The target is a DUF1488 domain-containing protein from Bosea.

Target sequence: MRLAMAFVFDAHTAPDLANWRQGVRFCMVDGTRRATCLIGTSTLRELGPDELESDKQCLAQFYLHCGVIASAAARLLGAGVSEGNSIVQVMLANLL

Starting nanobody, numbered sequentially along the chain rather than by an antibody scheme: QVQLQESGGGLVQAGGSLRLSCTYSGQTYDNYLAGWFRQAPGKERETVATIFGSGGSTQYADAVKGRFTISRDNAKDTVYLEMNSLKPEDTAVYYCASKSLSLSEGGKWNWGQGTQVTVSS

Predicted complex (target, then binder):
Amino acid sequence: MRLAMAFVFDAHTAPDLANWRQGVRFCMVDGTRRATCLIGTSTLRELGPDELESDKQCLAQFYLHCGVIASAAARLLGAGVSEGNSIVQVMLANLL
Amino acid sequence: QVQLQESGGGLVQAGGSLRLSCTYSGQTYDNYLAGWFRQAPGKERETVATIFGSGGSTQYADAVKGRFTISRDNAKDTVYLEMNSLKPEDTAVYYCASKSLSLSEGGKWNWGQGTQVTVSS
């Protein structure tokens, strides 16, 4: 049973593709700590049958699956992966 | 390879309800993504709803939120789409599709042949 706050999606920082043509960058927070996360375009493409050719399509795919992506990110952060130091990558295996 | 068969489509008046079923055969595992997609004439195919993982996380297009419900029954190898408060703009061919997300090289999408839903005013 976890006694501390879990990381949740940060609504104050919009996800973006600036400087990262490889995926969608987003933030997770747990009240006092912040973590930067990334989900790659190739992983997002696995979540639906459509090609993701534009930034708008990539962001739309991210938002469609935001719940499952955020849950995976929260689990990675709860396990102690790289908080505050480097970008936490949500991989396809983490969504399984 | 998984084979998919849709059923339950038809003609219904606006405000009515339909339940679509997608029965799949072949080996399936808990780690799969299944969904309902639709395509109206002259428009691009769009995602209607998906259901993912052993926990059954669901996602819905904004246009159907609150009206449609995706669910699955693993004992029957079936994914359902309950469609309520139907509108003429819901008229489309509805496709079931699924994809294994376990360990394979990104898996292939398996598609049903589609079932027509027509909502008359």
């Amino acid at each position: 049973m976890r006694l501390a706050m879990a990381f949740v999606f940060d609504a104050h920082t919009a996800p973006d593709l600036a400087n990262w043509r490889q995926g969608v960058r987003f933030c997770m927070v747990d009240g006092t700590r912040r973590a930067t996360c990334l989900i790659g375009t190739s992983t997002l493409r696995e979540l639906g049958p459509d090609e993701l050719e534009s930034d708008k399509q990539c962001l739309a795919q991210f938002y469609l699956h935001c719940g499952v992506i955020a849950s995976a990110a929260a689990r990675l952060l709860g396990a102690g992966v790289s908080e505050g130091n480097s970008i936490v990558q949500v991989m396809l295996a983490n969504l399984l | 390879q998984v084979q998919l068969q849709e059923s339950g489509g038809g003609l219904v008046q606006a405000g009515g309800s339909l339940r679509l079923s997608c029965t799949y055969s072949g080996q399936t595992y808990d780690n799969y993504l299944a969904g309902w997609f639709r395509q109206a004439p002259g428009k691009e195919r769009e995602t209607v709803a998906t259901i993912f993982g052993s926990g059954g996380s669901t996602q819905y297009a904004d246009a159907v939120k609150g009206r449609f419900t995706i669910s699955r029954d693993n004992a029957k190898d079936t994914v359902y789409l309950e469609m309520n408060s139907l509108k003429p703009e819901d008229t489309a061919v509805y496709y079931c599709a699924s994809k294994s997300l376990s360990l394979s090289e990104g898996g292939k999408w398996n598609w049903g042949q589609g079932t027509q839903v027509t909502v008359s005013s």

The structures and binding outcomes described here are all computed, not measured.

## Trial 1: Lys99Asn

Changing Lys99Asn in the binder's CDR3 is predicted to weaken binding greatly relative to the starting design, which remains the running best. Lys99 forms a salt bridge with the target's helical Glu46 and a hydrogen bond to that residue's backbone. The variant cannot be placed reliably, but asparagine, being shorter and uncharged, probably cannot replace these interactions.

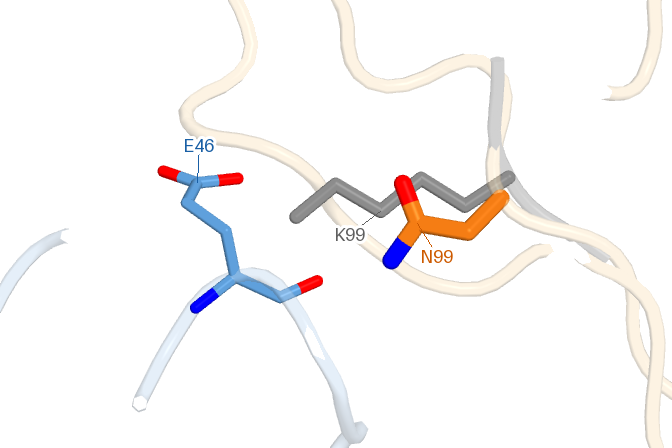
Lys99Asn near Glu46, overlaid on the earlier design's pose, with the old side chain gray, the new one orange and target residues blue. Each close-up shows one of several predicted models, with close polar atoms joined by dashes; the discussion ignores those that don't recur across predictions.

## Trial 2: Leu33Glu

With Leu33Glu in CDR1, predicted affinity is much lower, and the change is dropped. The binder's Leu33 rests against the target's Leu47, a pairing of nonpolar side chains. The variant's position on the target is uncertain. Glutamate would bring a charge to this hydrophobic contact and might also repel the target's neighbouring Glu46.

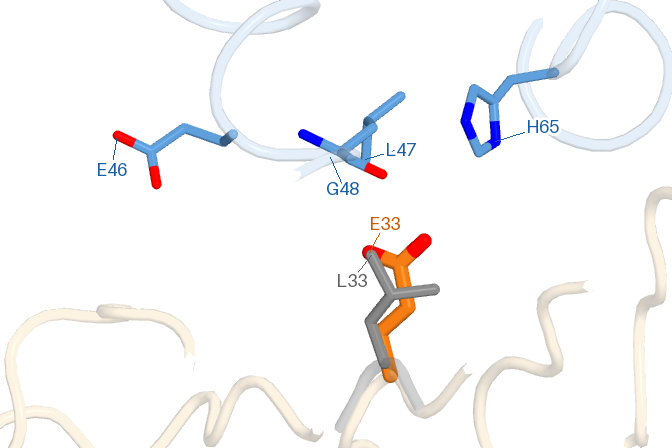
Leu33Glu, overlaid on the earlier design's pose, with the target's Glu46, Leu47, Gly48 and His65.

## Trial 3: Leu33Ser

Leu33Ser makes the modelled interaction weaker and is not kept. No dependable pose emerges, but a small, polar serine would be expected to leave the target's Leu47 less covered than leucine does.

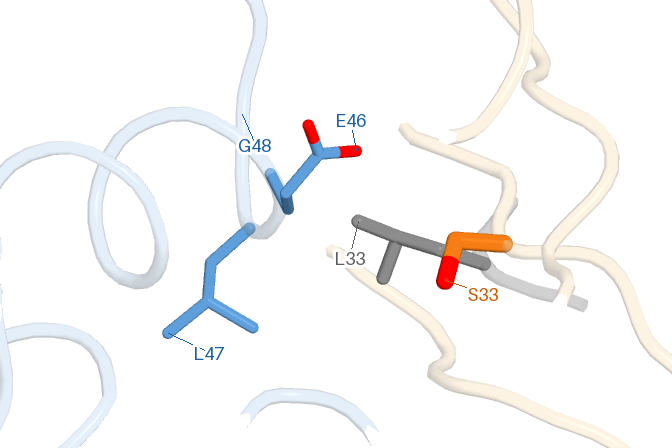
Leu33Ser with the target's Glu46, Leu47 and Gly48.

## Trial 4: Lys99Phe

Predicted affinity is far lower with Lys99Phe, so lysine stays. The variant has no trustworthy placement. Phenylalanine is bulky but can form neither the salt bridge nor the hydrogen bond to the target's Glu46, which suggests that filling the space is not enough.

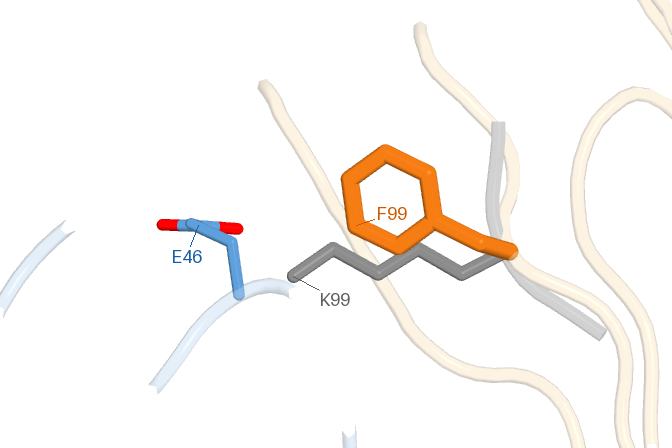
Lys99Phe, overlaid on the earlier design's pose, with the target's Glu46.

## Trial 5: Leu33Ala

Leu33Ala is predicted to weaken binding and is discarded. The pose is again unresolved. Alanine is nonpolar like leucine, but its methyl group is probably too short to reach the target's Leu47.

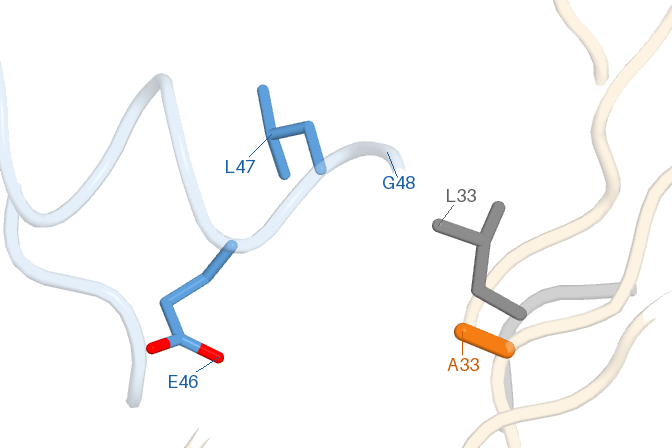
Leu33Ala with the target's Glu46, Leu47 and Gly48.

## Trial 6: Phe52Ser

The modelled interaction gets weaker with Phe52Ser in CDR2, and phenylalanine is retained. Its ring lies against the target's Val68 and Leu95, both hydrophobic helix residues. Serine presumably offers too little nonpolar surface for this patch, although the variant's pose is too uncertain to confirm that.

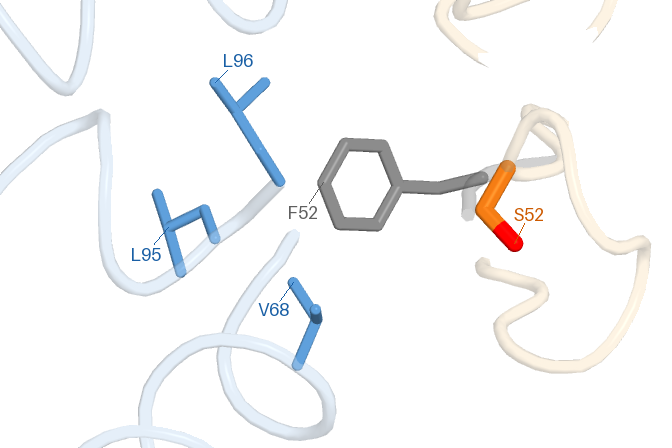
Phe52Ser with the target's Val68, Leu95 and Leu96.

## Trial 7: Leu33Gln

For Leu33Gln, predicted affinity is lower, leaving the starting design as the running best. The prediction does not settle on a credible complex. Glutamine is close to leucine in size, so its polar amide is the likely mismatch with the target's Leu47.

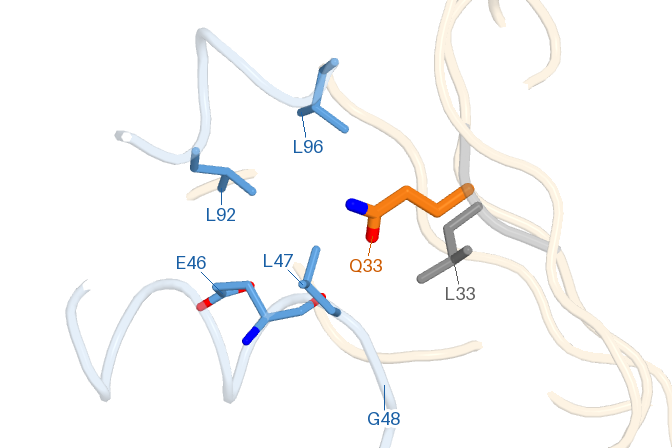
Leu33Gln with the target's Glu46, Leu47, Gly48, Leu92 and Leu96.

## Trial 8: Glu105Gly

Glu105Gly in CDR3 is predicted to strengthen binding, and the variant becomes the running best. The binder's Glu105 has no consistent contact with the target, while Gly105 only grazes the target's Glu46 and Leu92. Such light contact explains little. Removing a negative charge near Glu46 may relieve repulsion, and glycine may let the loop settle closer.

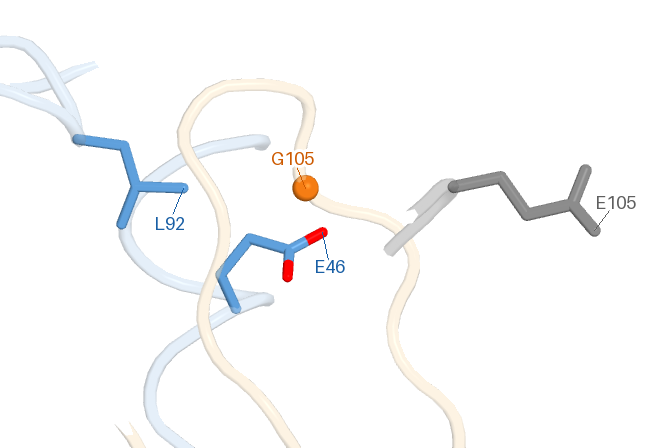
Glu105Gly, with the old binder overlaid on the new pose, beside the target's Glu46 and Leu92.

## Trial 9: Gly105Asp

Against the new running best, Gly105Asp makes the modelled interaction weaker, so Gly105 is carried forward. Aspartate loses glycine's faint contact with the target's Glu46 and Leu92. Elsewhere, the binder's Phe52 gains contact with the target's Leu95, but Lys99 loses its hydrogen bond to the Glu46 backbone. Both acidic residues fare worse than glycine here, consistent with either charge repulsion or a need for backbone freedom.

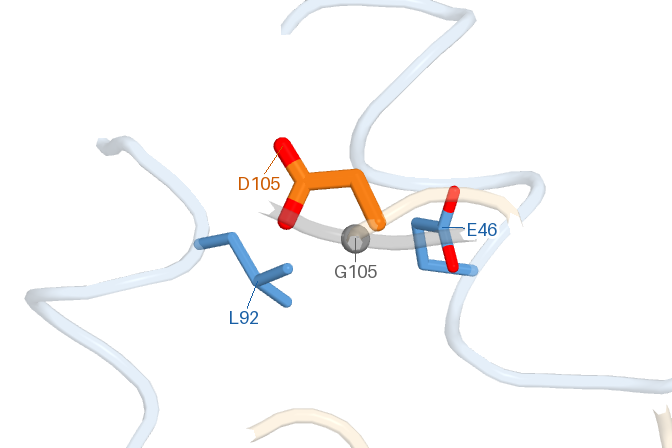
Gly105Asp with the target's Glu46 and Leu92.

## Trial 10: Gly55Asn

Predicted affinity is higher with Gly55Asn in CDR2, and this change joins Glu105Gly in the running best. Gly55 makes no lasting target contact, whereas Asn55 brushes the target's Leu95 and Leu96 at the end of the last helix. Helix ends expose backbone carbonyls that could suit an amide side chain, though the slight contact in this model does not establish the cause.

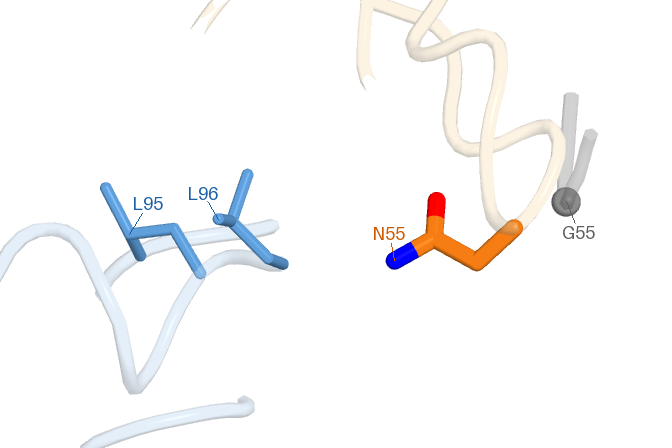
Gly55Asn with the target's Leu95 and Leu96.

## Trial 11: Leu33Gly

The modelled interaction gets much weaker with Leu33Gly, which is set aside. The variant cannot be positioned with confidence. Glycine removes the entire side chain that meets the target's Leu47 and may also loosen the binder's backbone.

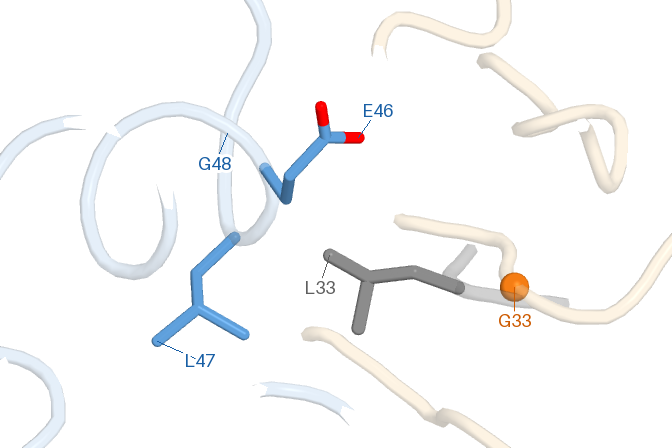
Leu33Gly with the target's Glu46, Leu47 and Gly48.

## Trial 12: Leu33Ala

Leu33Ala, now made alongside Gly105 and Asn55, gives lower predicted affinity and is not adopted. Ala33 fails to maintain leucine's contact with the target's Leu47, supporting the idea that it is too short. The binder's Phe52 exchanges the target's Val68 for Leu95, and the binder's Leu103 picks up the target's Leu96, but these adjustments apparently do not compensate.

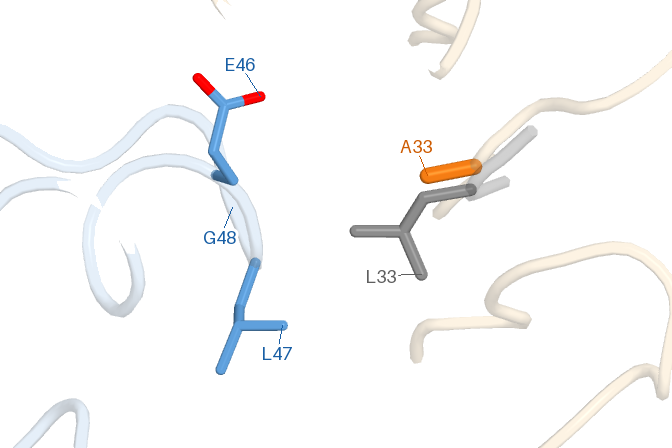
Leu33Ala with the target's Glu46, Leu47 and Gly48.

## Trial 13: Leu103Ser

With Leu103Ser in CDR3, the modelled interaction gets stronger, and the running best now carries Asn55, Ser103 and Gly105. Leucine and serine both sit against the target's Ala93. The difference appears at the binder's Leu101, which gains contact with the target's Glu46 and Leu92. The smaller residue may give the loop room to seat Leu101 better, making the benefit indirect.

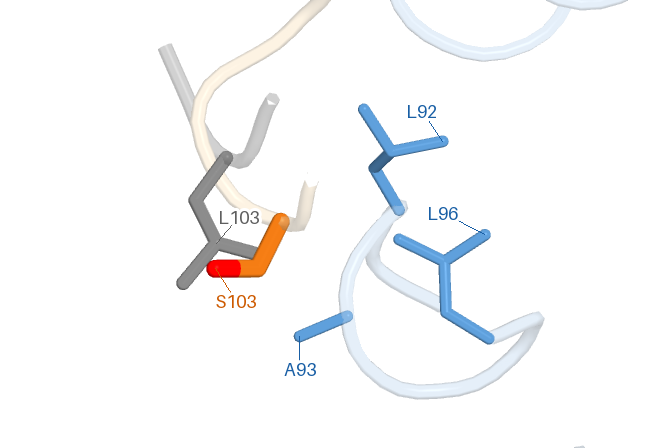
Leu103Ser with the target's Leu92, Ala93 and Leu96.

## Trial 14: Leu33Val

Leu33Val is predicted to weaken binding, so leucine remains. Valine only skims the target's Glu46 and Leu47, suggesting that even a branched hydrophobic side chain needs leucine's reach. The binder's Gln59 gains contact with the target's Leu64. Meanwhile, the binder's Phe52 parts from Leu96, Leu101 parts from Glu46, and Asn55 loses a hydrogen bond that it makes to the target's Leu95 backbone in the running best.

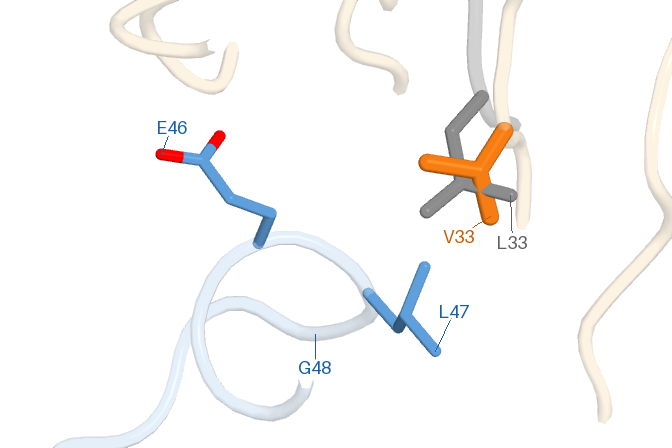
Leu33Val with the target's Glu46, Leu47 and Gly48.

## Trial 15: Lys99Asn

In the current running best, Lys99Asn leaves predicted affinity much lower and is rejected. Asn99 makes only glancing contact with the target's Glu46, with neither lysine's salt bridge nor its hydrogen bond, and this is probably the main cost. The binder's Gln59 gains the target's Leu64, while Phe52 loses Leu96, Leu101 loses Leu92, and Asn55 loses its bond to the Leu95 backbone.

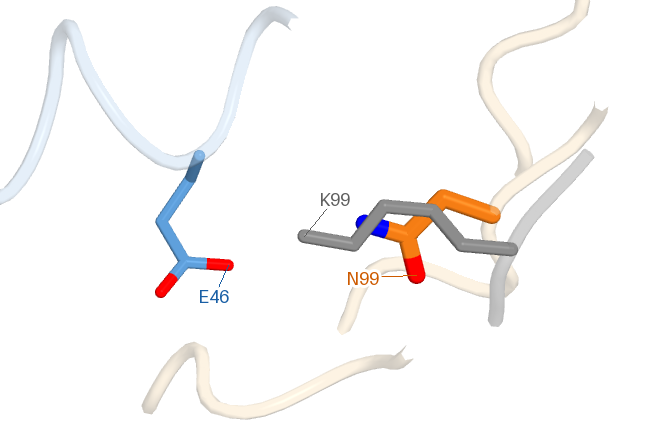
Lys99Asn with the target's Glu46.

## Trial 16: Ser102His

Ser102His in CDR3 leaves predicted affinity about the same, and the running best stands. Both side chains lie at the fringe of the target's Leu92 and Leu96, so the imidazole ring seems to find nothing more to engage.

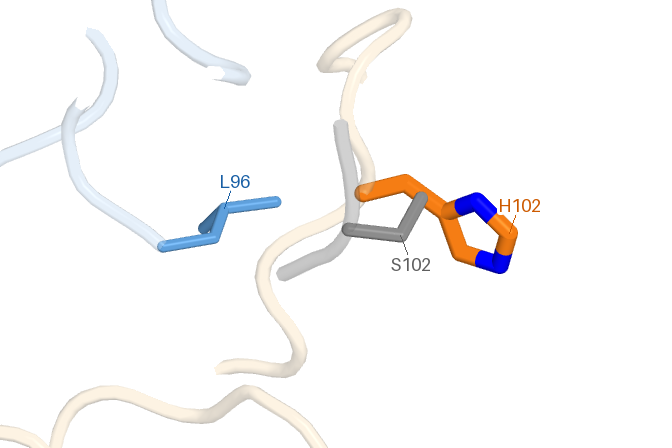
Ser102His with the target's Leu96.

## Trial 17: Ser102Phe

The modelled interaction is essentially unchanged by Ser102Phe, which is not carried forward. Although hydrophobic, phenylalanine meets the target's Leu92 and Leu96 as lightly as serine does. The binder's Gln59 gains contact with Leu64, and Lys99 adds side-chain packing with Glu46. The contacts of Phe52 with Leu96 and of Leu101 with Glu46 disappear, as does the Asn55 hydrogen bond to Leu95. These same losses accompany Leu33Val, so its lower predicted affinity more likely stems from position 33 itself.

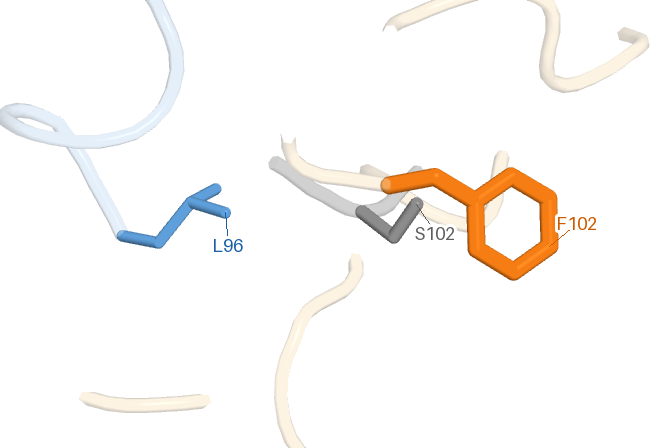
Ser102Phe with the target's Leu96.

## Trial 18: Thr50Ser

Thr50Ser in CDR2 is predicted to have little effect on binding, and threonine stays. Either residue makes only marginal contact with the target's His65, so the methyl group appears to matter little. The binder's Leu101 loses its contact with the target's Glu46 at no evident cost.

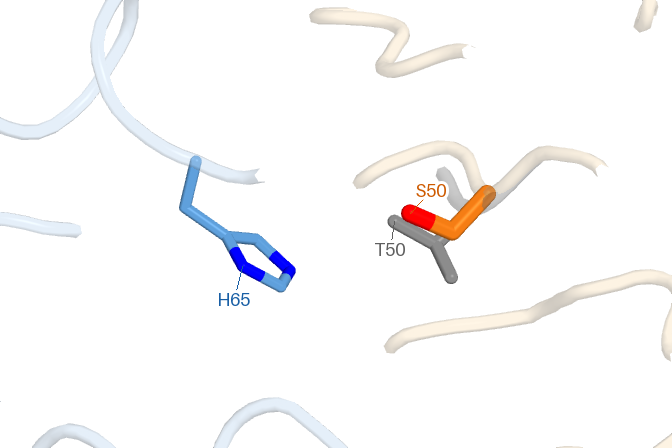
Thr50Ser with the target's His65.

## The resulting design and the target's preferences

The best design overall combines Gly55Asn, Leu103Ser and Glu105Gly. Its predicted affinity is much higher than that of the starting design, and its interface is modelled with moderate confidence.

Final sequence: QVQLQESGGGLVQAGGSLRLSCTYSGQTYDNYLAGWFRQAPGKERETVATIFGSNGSTQYADAVKGRFTISRDNAKDTVYLEMNSLKPEDTAVYYCASKSLSSSGGGKWNWGQGTQVTVSS

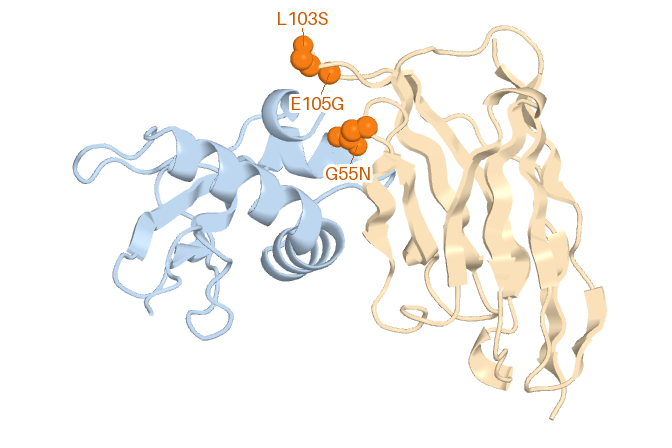
The whole final complex, with the target pale blue, the binder pale orange and the side chains that differ from the start as orange spheres.

The predictions favor a long, positively charged side chain at binder position 99, where lysine engages both the carboxylate and the backbone of the target's Glu46. At position 33 they favor a hydrophobic residue long enough to reach the target's Leu47, and leucine outperforms every replacement tried. Position 52 appears to need nonpolar bulk, with phenylalanine lying against the target's Leu47 and Leu96 in the final model.

Around these anchors, the models favor small CDR3 residues. Ser103 sits by the target's Ala93, and glycine is preferred at 105. In this loop, Leu101 covers the target's Glu46, Leu92 and Leu96, and the Gly106 backbone hydrogen-bonds to Glu46. In CDR2, Asn55 supplies an amide for the target's Leu95 backbone. Positions 50 and 102 tolerate the changes tried without benefit.

Other contacts are present but untested. The binder's Phe37, Trp109 and Trp111 surround the target's Pro49, with Trp109 also resting against Gly48 and bonding to its backbone. The binder's Arg45 forms a salt bridge with the target's Asp50, while Thr47 and Gln59 meet the target's Leu64 and His65, respectively.

The predictions argue against removing the charge at binder position 99, placing a shorter or polar side chain at 33, shrinking 52 to serine, and putting an acidic residue at 105, close to the target's Glu46.